A nanobody against the exodeoxyribonuclease 7 small subunit

The target is the exodeoxyribonuclease 7 small subunit from Actinomycetes: MSDHAAPDTTVTPAELDEKVAGLSYEEARSRLVEIVAQLEQGALPLEESLALWEVGEALARRCQAWLDGARERLAAAGASAPQADETTTPSSGTDSSPEDES

The starting binder is a 119-residue nanobody: QLQLVESGGGLVQPGGSLRLSCEASGFNFNVYGMGWYRQAPGKQRELVAFIIRNLIINYADSVKGRFTISRDNAKNTVYLQMNSLRPEDTAIYYCAAGYYRRGRSLRYWGKGTPVTVSS

This is the structural model for those sequences.
């Protein structure tokens, strides 16, 4: 009976990151844009602005992680050495395989 | 005085519906994220759904598509609409309010409202 107003419970800093981890890049970005717009209006009390800022930082980390992964995939794809289109006219009996030049 | 008062629990047949309500007072409702947790006998309390400023809404996998969380900031109230109830949804449902601040976070609990799904 006396336990309906429970004592406070400490929540770890990682909880926000876990709550946004399931969002796609587009979902996280959309929410981040909404948060930035609210903060830029300047109408929120300080405590509400700080709480909202913490959520925005978690969303930004989510977006950044996705972008970093995408850049790594593009860099890996650009390392391939396409051959066919470049060799319409071999300049030296290209034995045509500069493959191992790398 | 921070208070969370749940209501809407009860006995319902499988396939039925209930709507839980949690009225909050004594704190800035707009600063806190709100959620519903449940605890079945002999089990740990588990997250069912949470909502942060109507921007971030999430559900436990076991209730997706059947439960809907919402909040009415004008009434300082959070709701859980529970449809297609199953016996495994039987538990005490707790409203919770919390937020993260750098270095410390606080979470408060209501006293719970029992939900029994049984024929």
């Amino acid at each position: 009976m006396s336990d309906h107003a429970a004592p406070d419970t400490t929540v770890t800093p990682a909880e926000l990151d876990e709550k946004v981890a399931g969002l796609s890049y587009e979902e996280a970005r959309s929410r981040l844009v909404e948060i930035v717009a609210q903060l830029e209006q300047g109408a929120l009390p300080l405590e509400e602005s700080l709480a909202l800022w913490e959520v925005g930082e978690a969303l930004a980390r989510r977006c950044q992680a996705w972008l970093d992964g995408a850049r790594e995939r593009l860099a890996a794809a650009g390392a391939s050495a396409p051959q066919a289109d470049e060799t319409t006219t071999p300049s030296s009996g290209t034995d045509s395989s500069p493959e191992d030049e790398s | 005085q921070l208070q969370l008062v749940e209501s809407g629990g009860g006995l319902v047949q499988p396939g039925g519906s209930l709507r839980l309500s949690c009225e909050a007072s004594g704190f800035n409702f707009n600063v806190y994220g709100m959620g519903w947790y449940r605890q079945a006998p002999g089990k740990q309390r588990e997250l069912v759904a949470f909502i942060i400023r109507n921007l971030i809404i999430n559900y436990a996998d076991s209730v997706k598509g059947r439960f809907t969380i919402s909040r009415d900031n004008a009434k300082n109230t959070v709701y859980l609409q529970m449809n297609s109830l199953r016996p495994e949804d039987t538990a005490i449902y707790y409203c919770a309010a919390g937020y993260y601040r750098r270095g410390r976070s606080l979470r408060y609990w209501g006293k719970g409202t029992p939900v029994t799904v049984s024929s």

The site combines the target's extended N-terminal stretch, Ala6 to Val11, with a mostly helical surface between Glu15 and Leu59 that mixes charged and hydrophobic side chains. Numbering runs sequentially along each chain, not by an antibody scheme. All structures and binding outcomes here are computed, not measured.

The first variant is Gly98Glu in CDR3. The starting nanobody has no reliable placement on the target, so the glycine has no contacts to assign. When you put this swap in, predicted affinity rises sharply. The glutamate forms a salt bridge with target Lys19, which probably anchors the binder despite the nearby negative charge of target Glu15. This becomes the current lead.

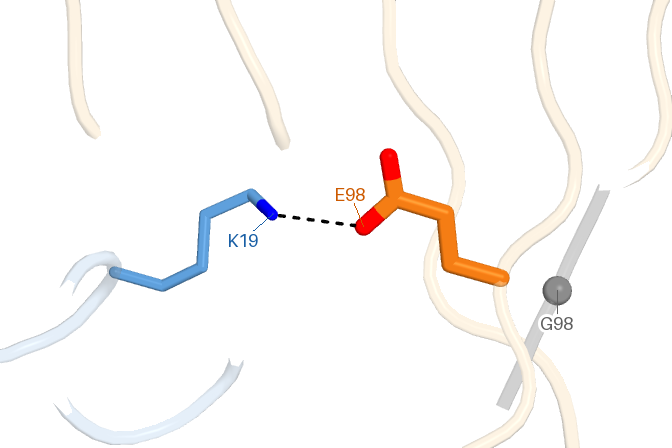
Gly98Glu beside target Lys19, with the old side chain gray, the new one orange and the target blue. In every panel, a dashed line is a polar contact in that particular model; the text counts only contacts that most of the models share.

Arg102Pro replaces a CDR3 residue whose backbone hydrogen-bonds to target Glu54. What it does, basically, is boost predicted binding. Proline rests against target Leu50, while binder Arg53 gains a hydrogen bond to target Gln38 and binder Asn58 reaches target Glu18 and Lys19. The nanobody may be seating itself a little differently. The swap is kept.

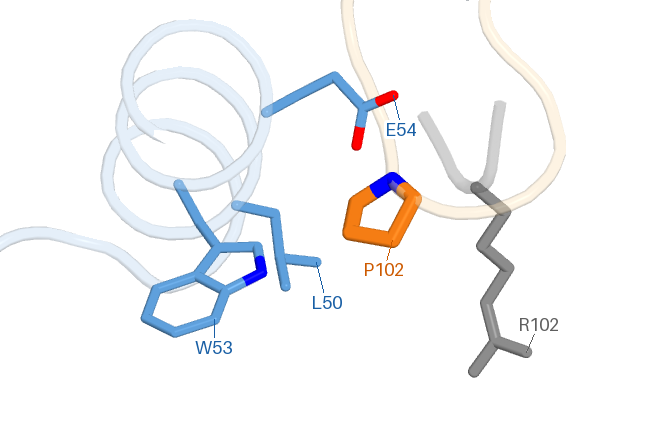
Arg102Pro with target Leu50, Trp53 and Glu54.

Arg107Asp reverses the charge of a CDR3 residue that pairs its backbone with target Asp8 and Thr9, lies against Val11 and forms a salt bridge with Glu15. Here the binder ends up binding far worse in the prediction. It no longer docks convincingly, plausibly because an attraction to target Glu15 has become a repulsion. Arginine stays.

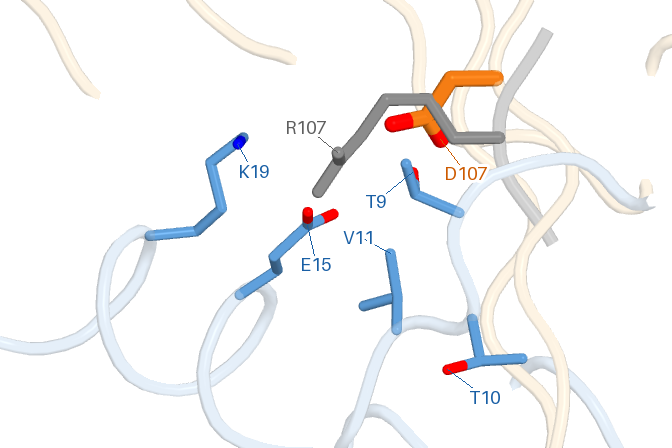
Arg107Asp with target Thr9, Val11, Glu15 and Lys19.

Leu106Glu changes the adjacent residue, which touches target Pro7. With glutamate in place, predicted affinity holds. The new side chain only grazes target Thr9 and Val11, and its neighbors trade some hydrogen bonds, so the leucine contact seems dispensable. The current lead is unchanged.

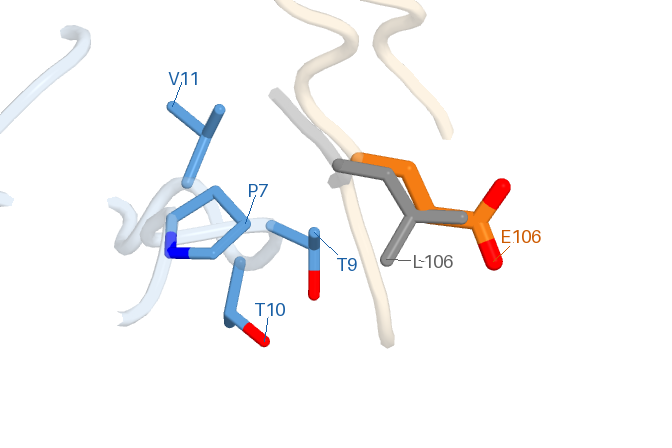
Leu106Glu near target Pro7, Thr9 and Val11.

Pro102Gly removes the ring that meets target Leu50. Its effect is to reduce modeled binding, so proline stays. Glycine recovers the backbone hydrogen bond to target Glu54, but that apparently does not make up for lost packing and a looser loop.

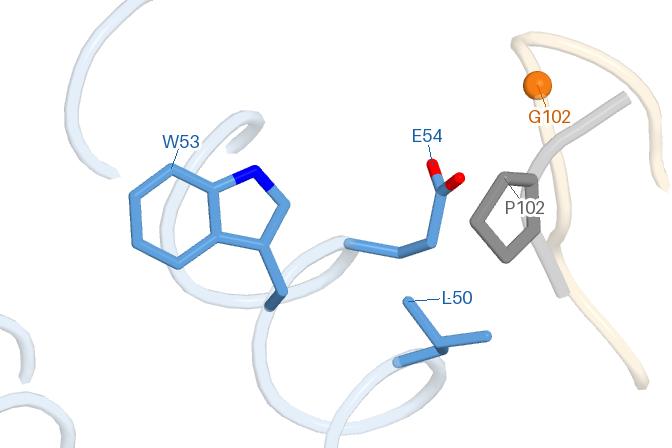
Pro102Gly with target Leu50, Trp53 and Glu54.

Ser105His enlarges a CDR3 residue that sits against target Val11 and pairs with its backbone. The binder ends up with weaker predicted binding, and the swap is dropped. Histidine keeps those contacts and adds target Leu16 and Glu54, but binder Asn30 and Leu55 lose packing elsewhere. The extra bulk may shift the other loops.

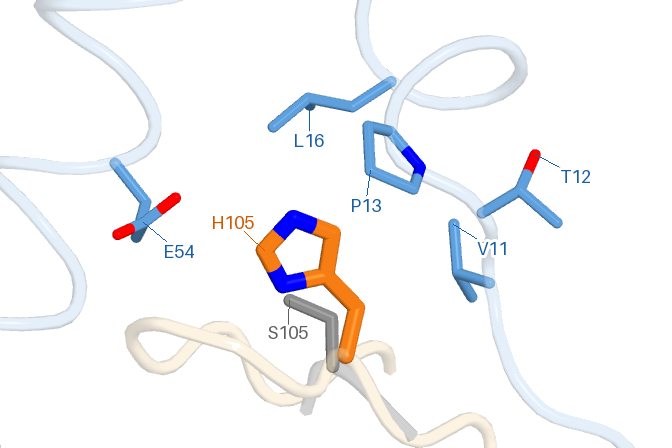
Ser105His among target Val11, Leu16 and Glu54.

Pro102Tyr puts an aromatic residue where proline touches target Leu50. When you make this swap, predicted affinity falls, so it is set aside. Tyrosine offers only the backbone hydrogen bond to target Glu54, and binder Asn58 loses its hold on target Glu18 and Lys19. The large ring seems to find nowhere useful to sit.

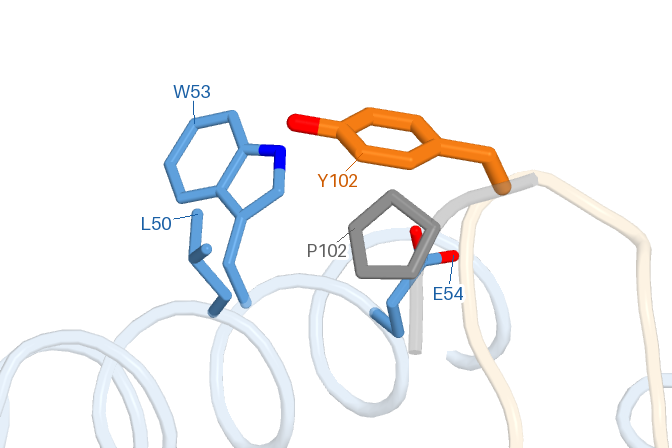
Pro102Tyr with target Leu50, Trp53 and Glu54.

Asn58Tyr alters a CDR2 residue that hydrogen-bonds to the backbone of target Glu18 and touches Lys19. What this does is strengthen predicted binding. Tyrosine gives up the hydrogen bond and lies against both residues, and its broad ring probably covers their aliphatic stems better. This variant becomes the current lead.

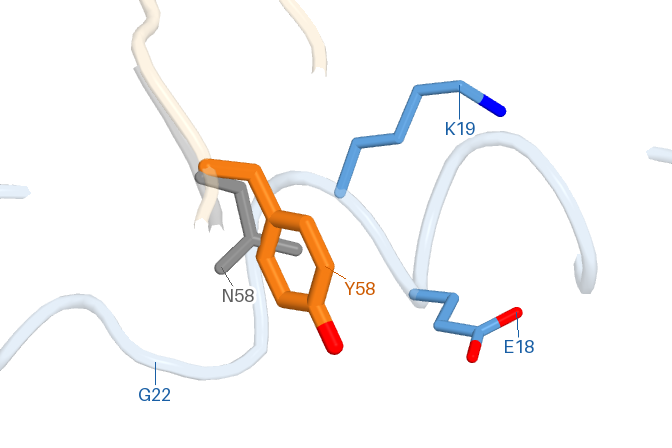
Asn58Tyr beside target Glu18, Lys19 and Gly22.

Tyr100Phe takes the hydroxyl off a CDR3 ring surrounded by target Leu16, Ala51, Glu54 and Val55. The binder comes out binding worse in the model, so tyrosine stays. Phenylalanine keeps all these contacts except target Ala51. The hydroxyl may help position the ring, though no hydrogen bond of its own explains the loss.

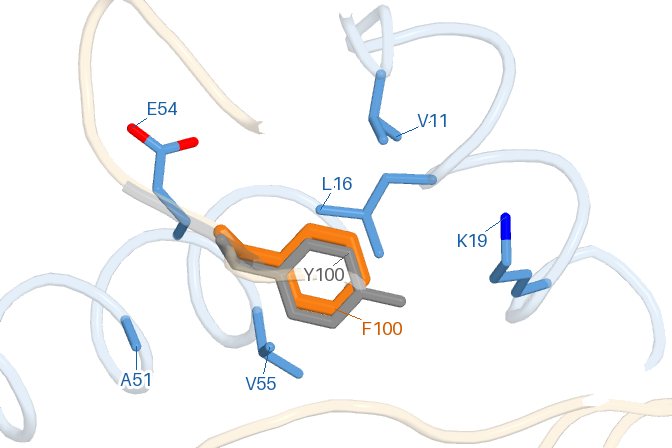
Tyr100Phe among target Leu16, Ala51, Glu54 and Val55.

Val31Ile lengthens a CDR1 side chain that meets target Glu47 and Glu48. When you put isoleucine there, computed affinity holds. It touches only target Glu48, and the added carbon appears to buy nothing. The current lead keeps valine.

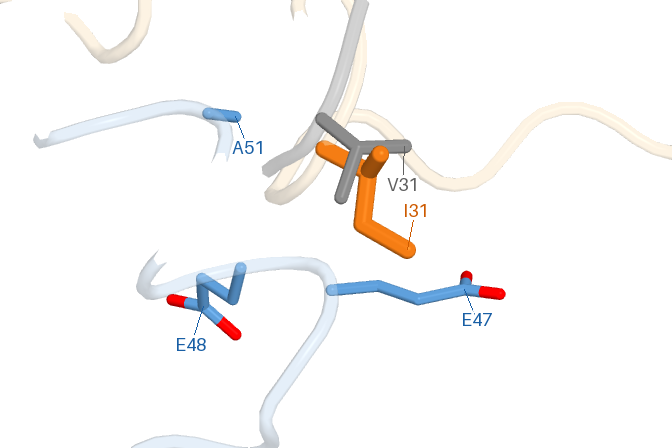
Val31Ile near target Glu47, Glu48 and Ala51.

Val31Phe offers the same two target glutamates a ring. Basically, it leaves predicted binding as it was, and is not adopted. Phenylalanine touches both, which suggests a roomy edge of the interface where size matters little.

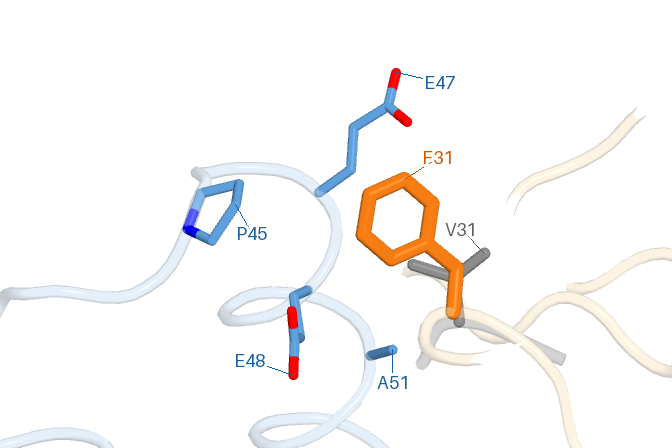
Val31Phe near target Pro45, Glu47 and Glu48.

Arg53Met removes the charge from a CDR2 residue that hydrogen-bonds to target Gln38 and leans on Leu52. The binder is predicted to bind about as well as before. Methionine moves onto target Ala51 and Val55, and binder Ile52 gains packing too, perhaps offsetting the lost hydrogen bond. Arginine stays.

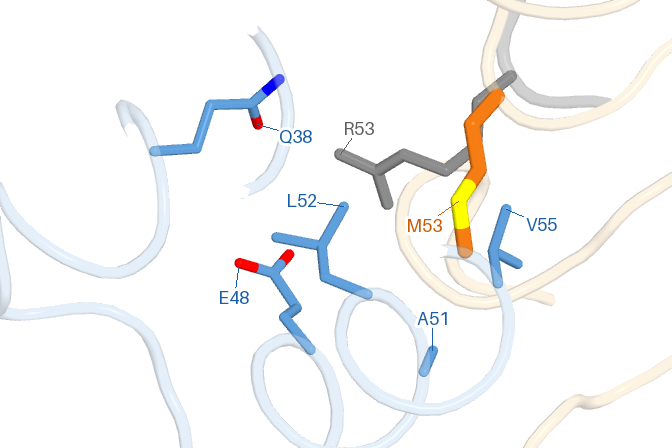
Arg53Met with target Gln38, Ala51, Leu52 and Val55.

Arg53Lys instead keeps a positive charge at the position touching target Gln38 and Leu52. With lysine in the binder, expected affinity is steady. It retains target Leu52 and exchanges the hydrogen bond for a salt bridge with target Glu48, apparently an even trade. The current lead stands.

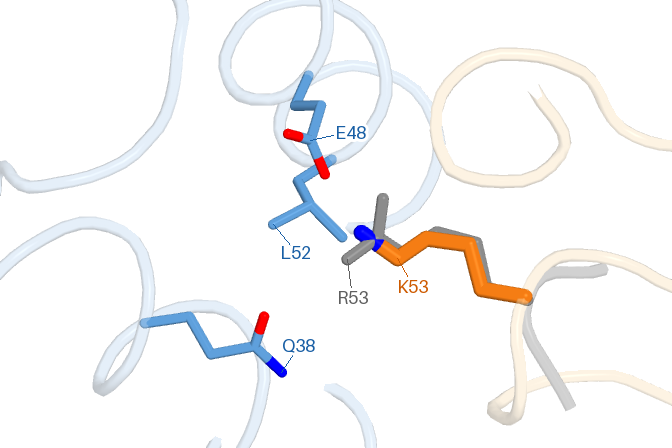
Arg53Lys with target Gln38, Glu48 and Leu52.

Tyr108His changes a CDR3 ring resting on target Pro7. What it does is leave modeled binding about where it was. Histidine touches and hydrogen-bonds to target Asp8, while binder Trp109 loses contact with that residue, so the changes may cancel. The swap is not kept.

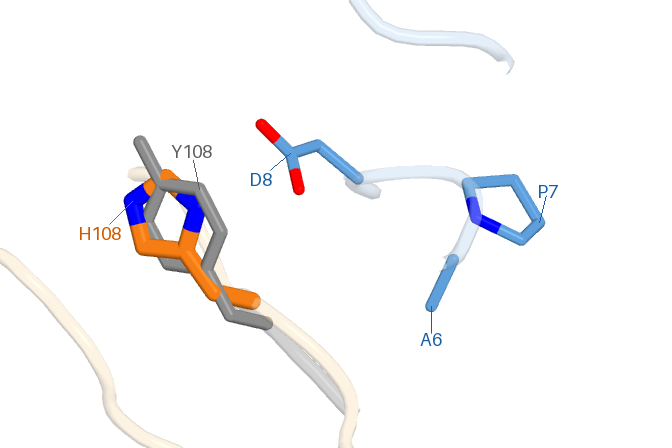
Tyr108His beside target Ala6, Pro7 and Asp8.

Pro102Arg restores the starting residue where proline, in the current lead, touches target Leu50, Trp53 and Glu54. The binder ends up with much the same predicted binding, and proline stays. Arginine regains its backbone hydrogen bond and adds a salt bridge to target Glu57. That bridge was absent earlier, which may explain why arginine now keeps pace.

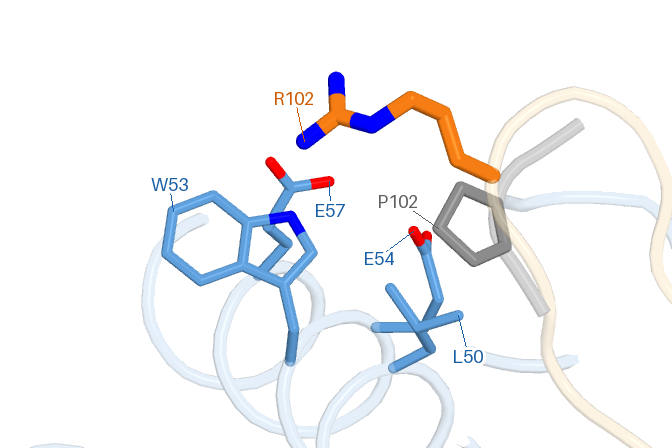
Pro102Arg with target Leu50, Trp53, Glu54 and Glu57.

Ile56Gln makes a CDR2 side chain polar where it meets target Val20 and Leu59. When you put it in, predicted affinity falls, and the swap is discarded. Glutamine loses both contacts, and its backbone hydrogen bond to target Arg31 merely replaces one from binder Leu55. This greasy patch probably suits an amide poorly.

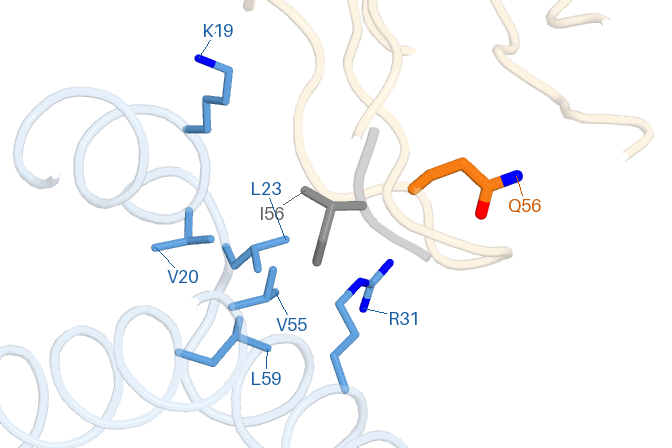
Ile56Gln among target Val20, Arg31 and Leu59.

Asn30Lys brings a positive charge to a CDR1 position that hydrogen-bonds to target Glu48. This leaves predicted binding essentially as it was. Lysine finds no lasting partner despite the nearby acid, suggesting that the position contributes little. Asparagine stays.

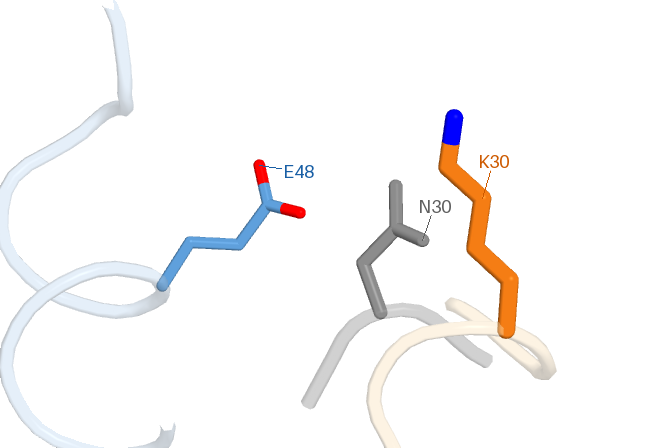
Asn30Lys near target Glu48.

Pro102Tyr comes up again, now with binder Tyr58 present and proline touching target Leu50, Trp53 and Glu54. The binder again ends up binding worse in the prediction, and the swap is dropped. Only a backbone hydrogen bond to target Glu54 replaces the packing, which seems too little in either background.

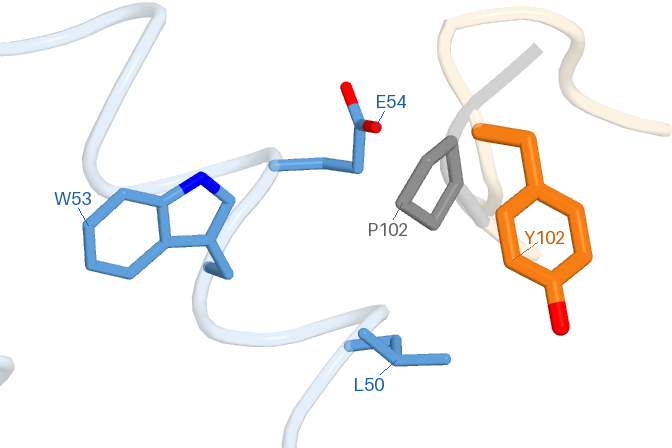
Pro102Tyr beside target Leu50, Trp53 and Glu54.

Ser105Leu puts a hydrophobic side chain on the residue paired with target Val11. With leucine there, predicted affinity drops, so serine stays. The pairing survives, leucine adds target Leu16, and binder Arg101 gains a salt bridge to target Glu47. These contacts do not explain the loss, though the histidine result also points to a preference for something small.

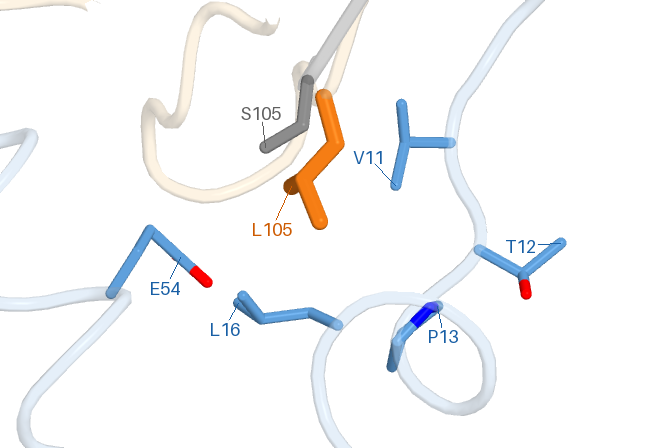
Ser105Leu among target Val11, Pro13 and Leu16.

The best design carries Asn58Tyr/Gly98Glu/Arg102Pro and is predicted to bind far better than the start, with moderate confidence in its modeled interface: QLQLVESGGGLVQPGGSLRLSCEASGFNFNVYGMGWYRQAPGKQRELVAFIIRNLIIYYADSVKGRFTISRDNAKNTVYLQMNSLRPEDTAIYYCAAEYYRPGRSLRYWGKGTPVTVSS

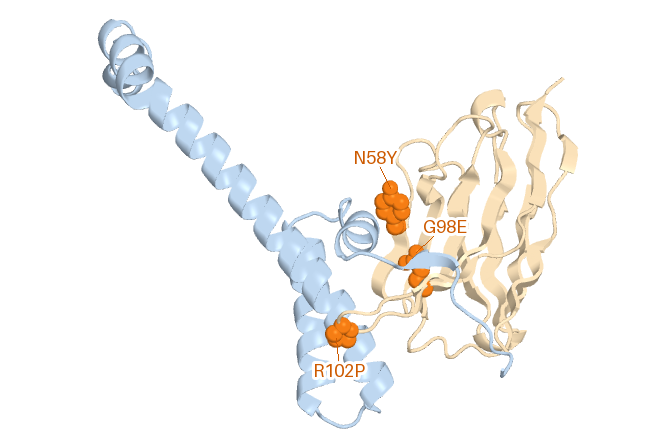
The final complex, with the target pale blue, the binder pale orange and the Asn58Tyr/Gly98Glu/Arg102Pro side chains as orange spheres.

The predictions favor, above all, a binder that matches charges locally. In CDR3, Glu98 meets target Lys19, while Arg107 meets target Glu15 and joins binder Ser105 in pairing with the target's N-terminal backbone. Around these anchors they favor packing: tyrosine at binder position 100 between the helices, tyrosine at 58 across target Glu18 and Lys19, and a hydrophobic side chain at 56 against target Val20 and Leu59. Binder position 102 suits proline, although arginine does about as well once Tyr58 is present.

Binder positions 30, 31, 53, 106 and 108 tolerate the swaps tried without gaining from them. The predictions argue most strongly against aspartate at 107, and also against bulk at 105, glycine or tyrosine at 102, polar glutamine at 56 and loss of the hydroxyl at 100.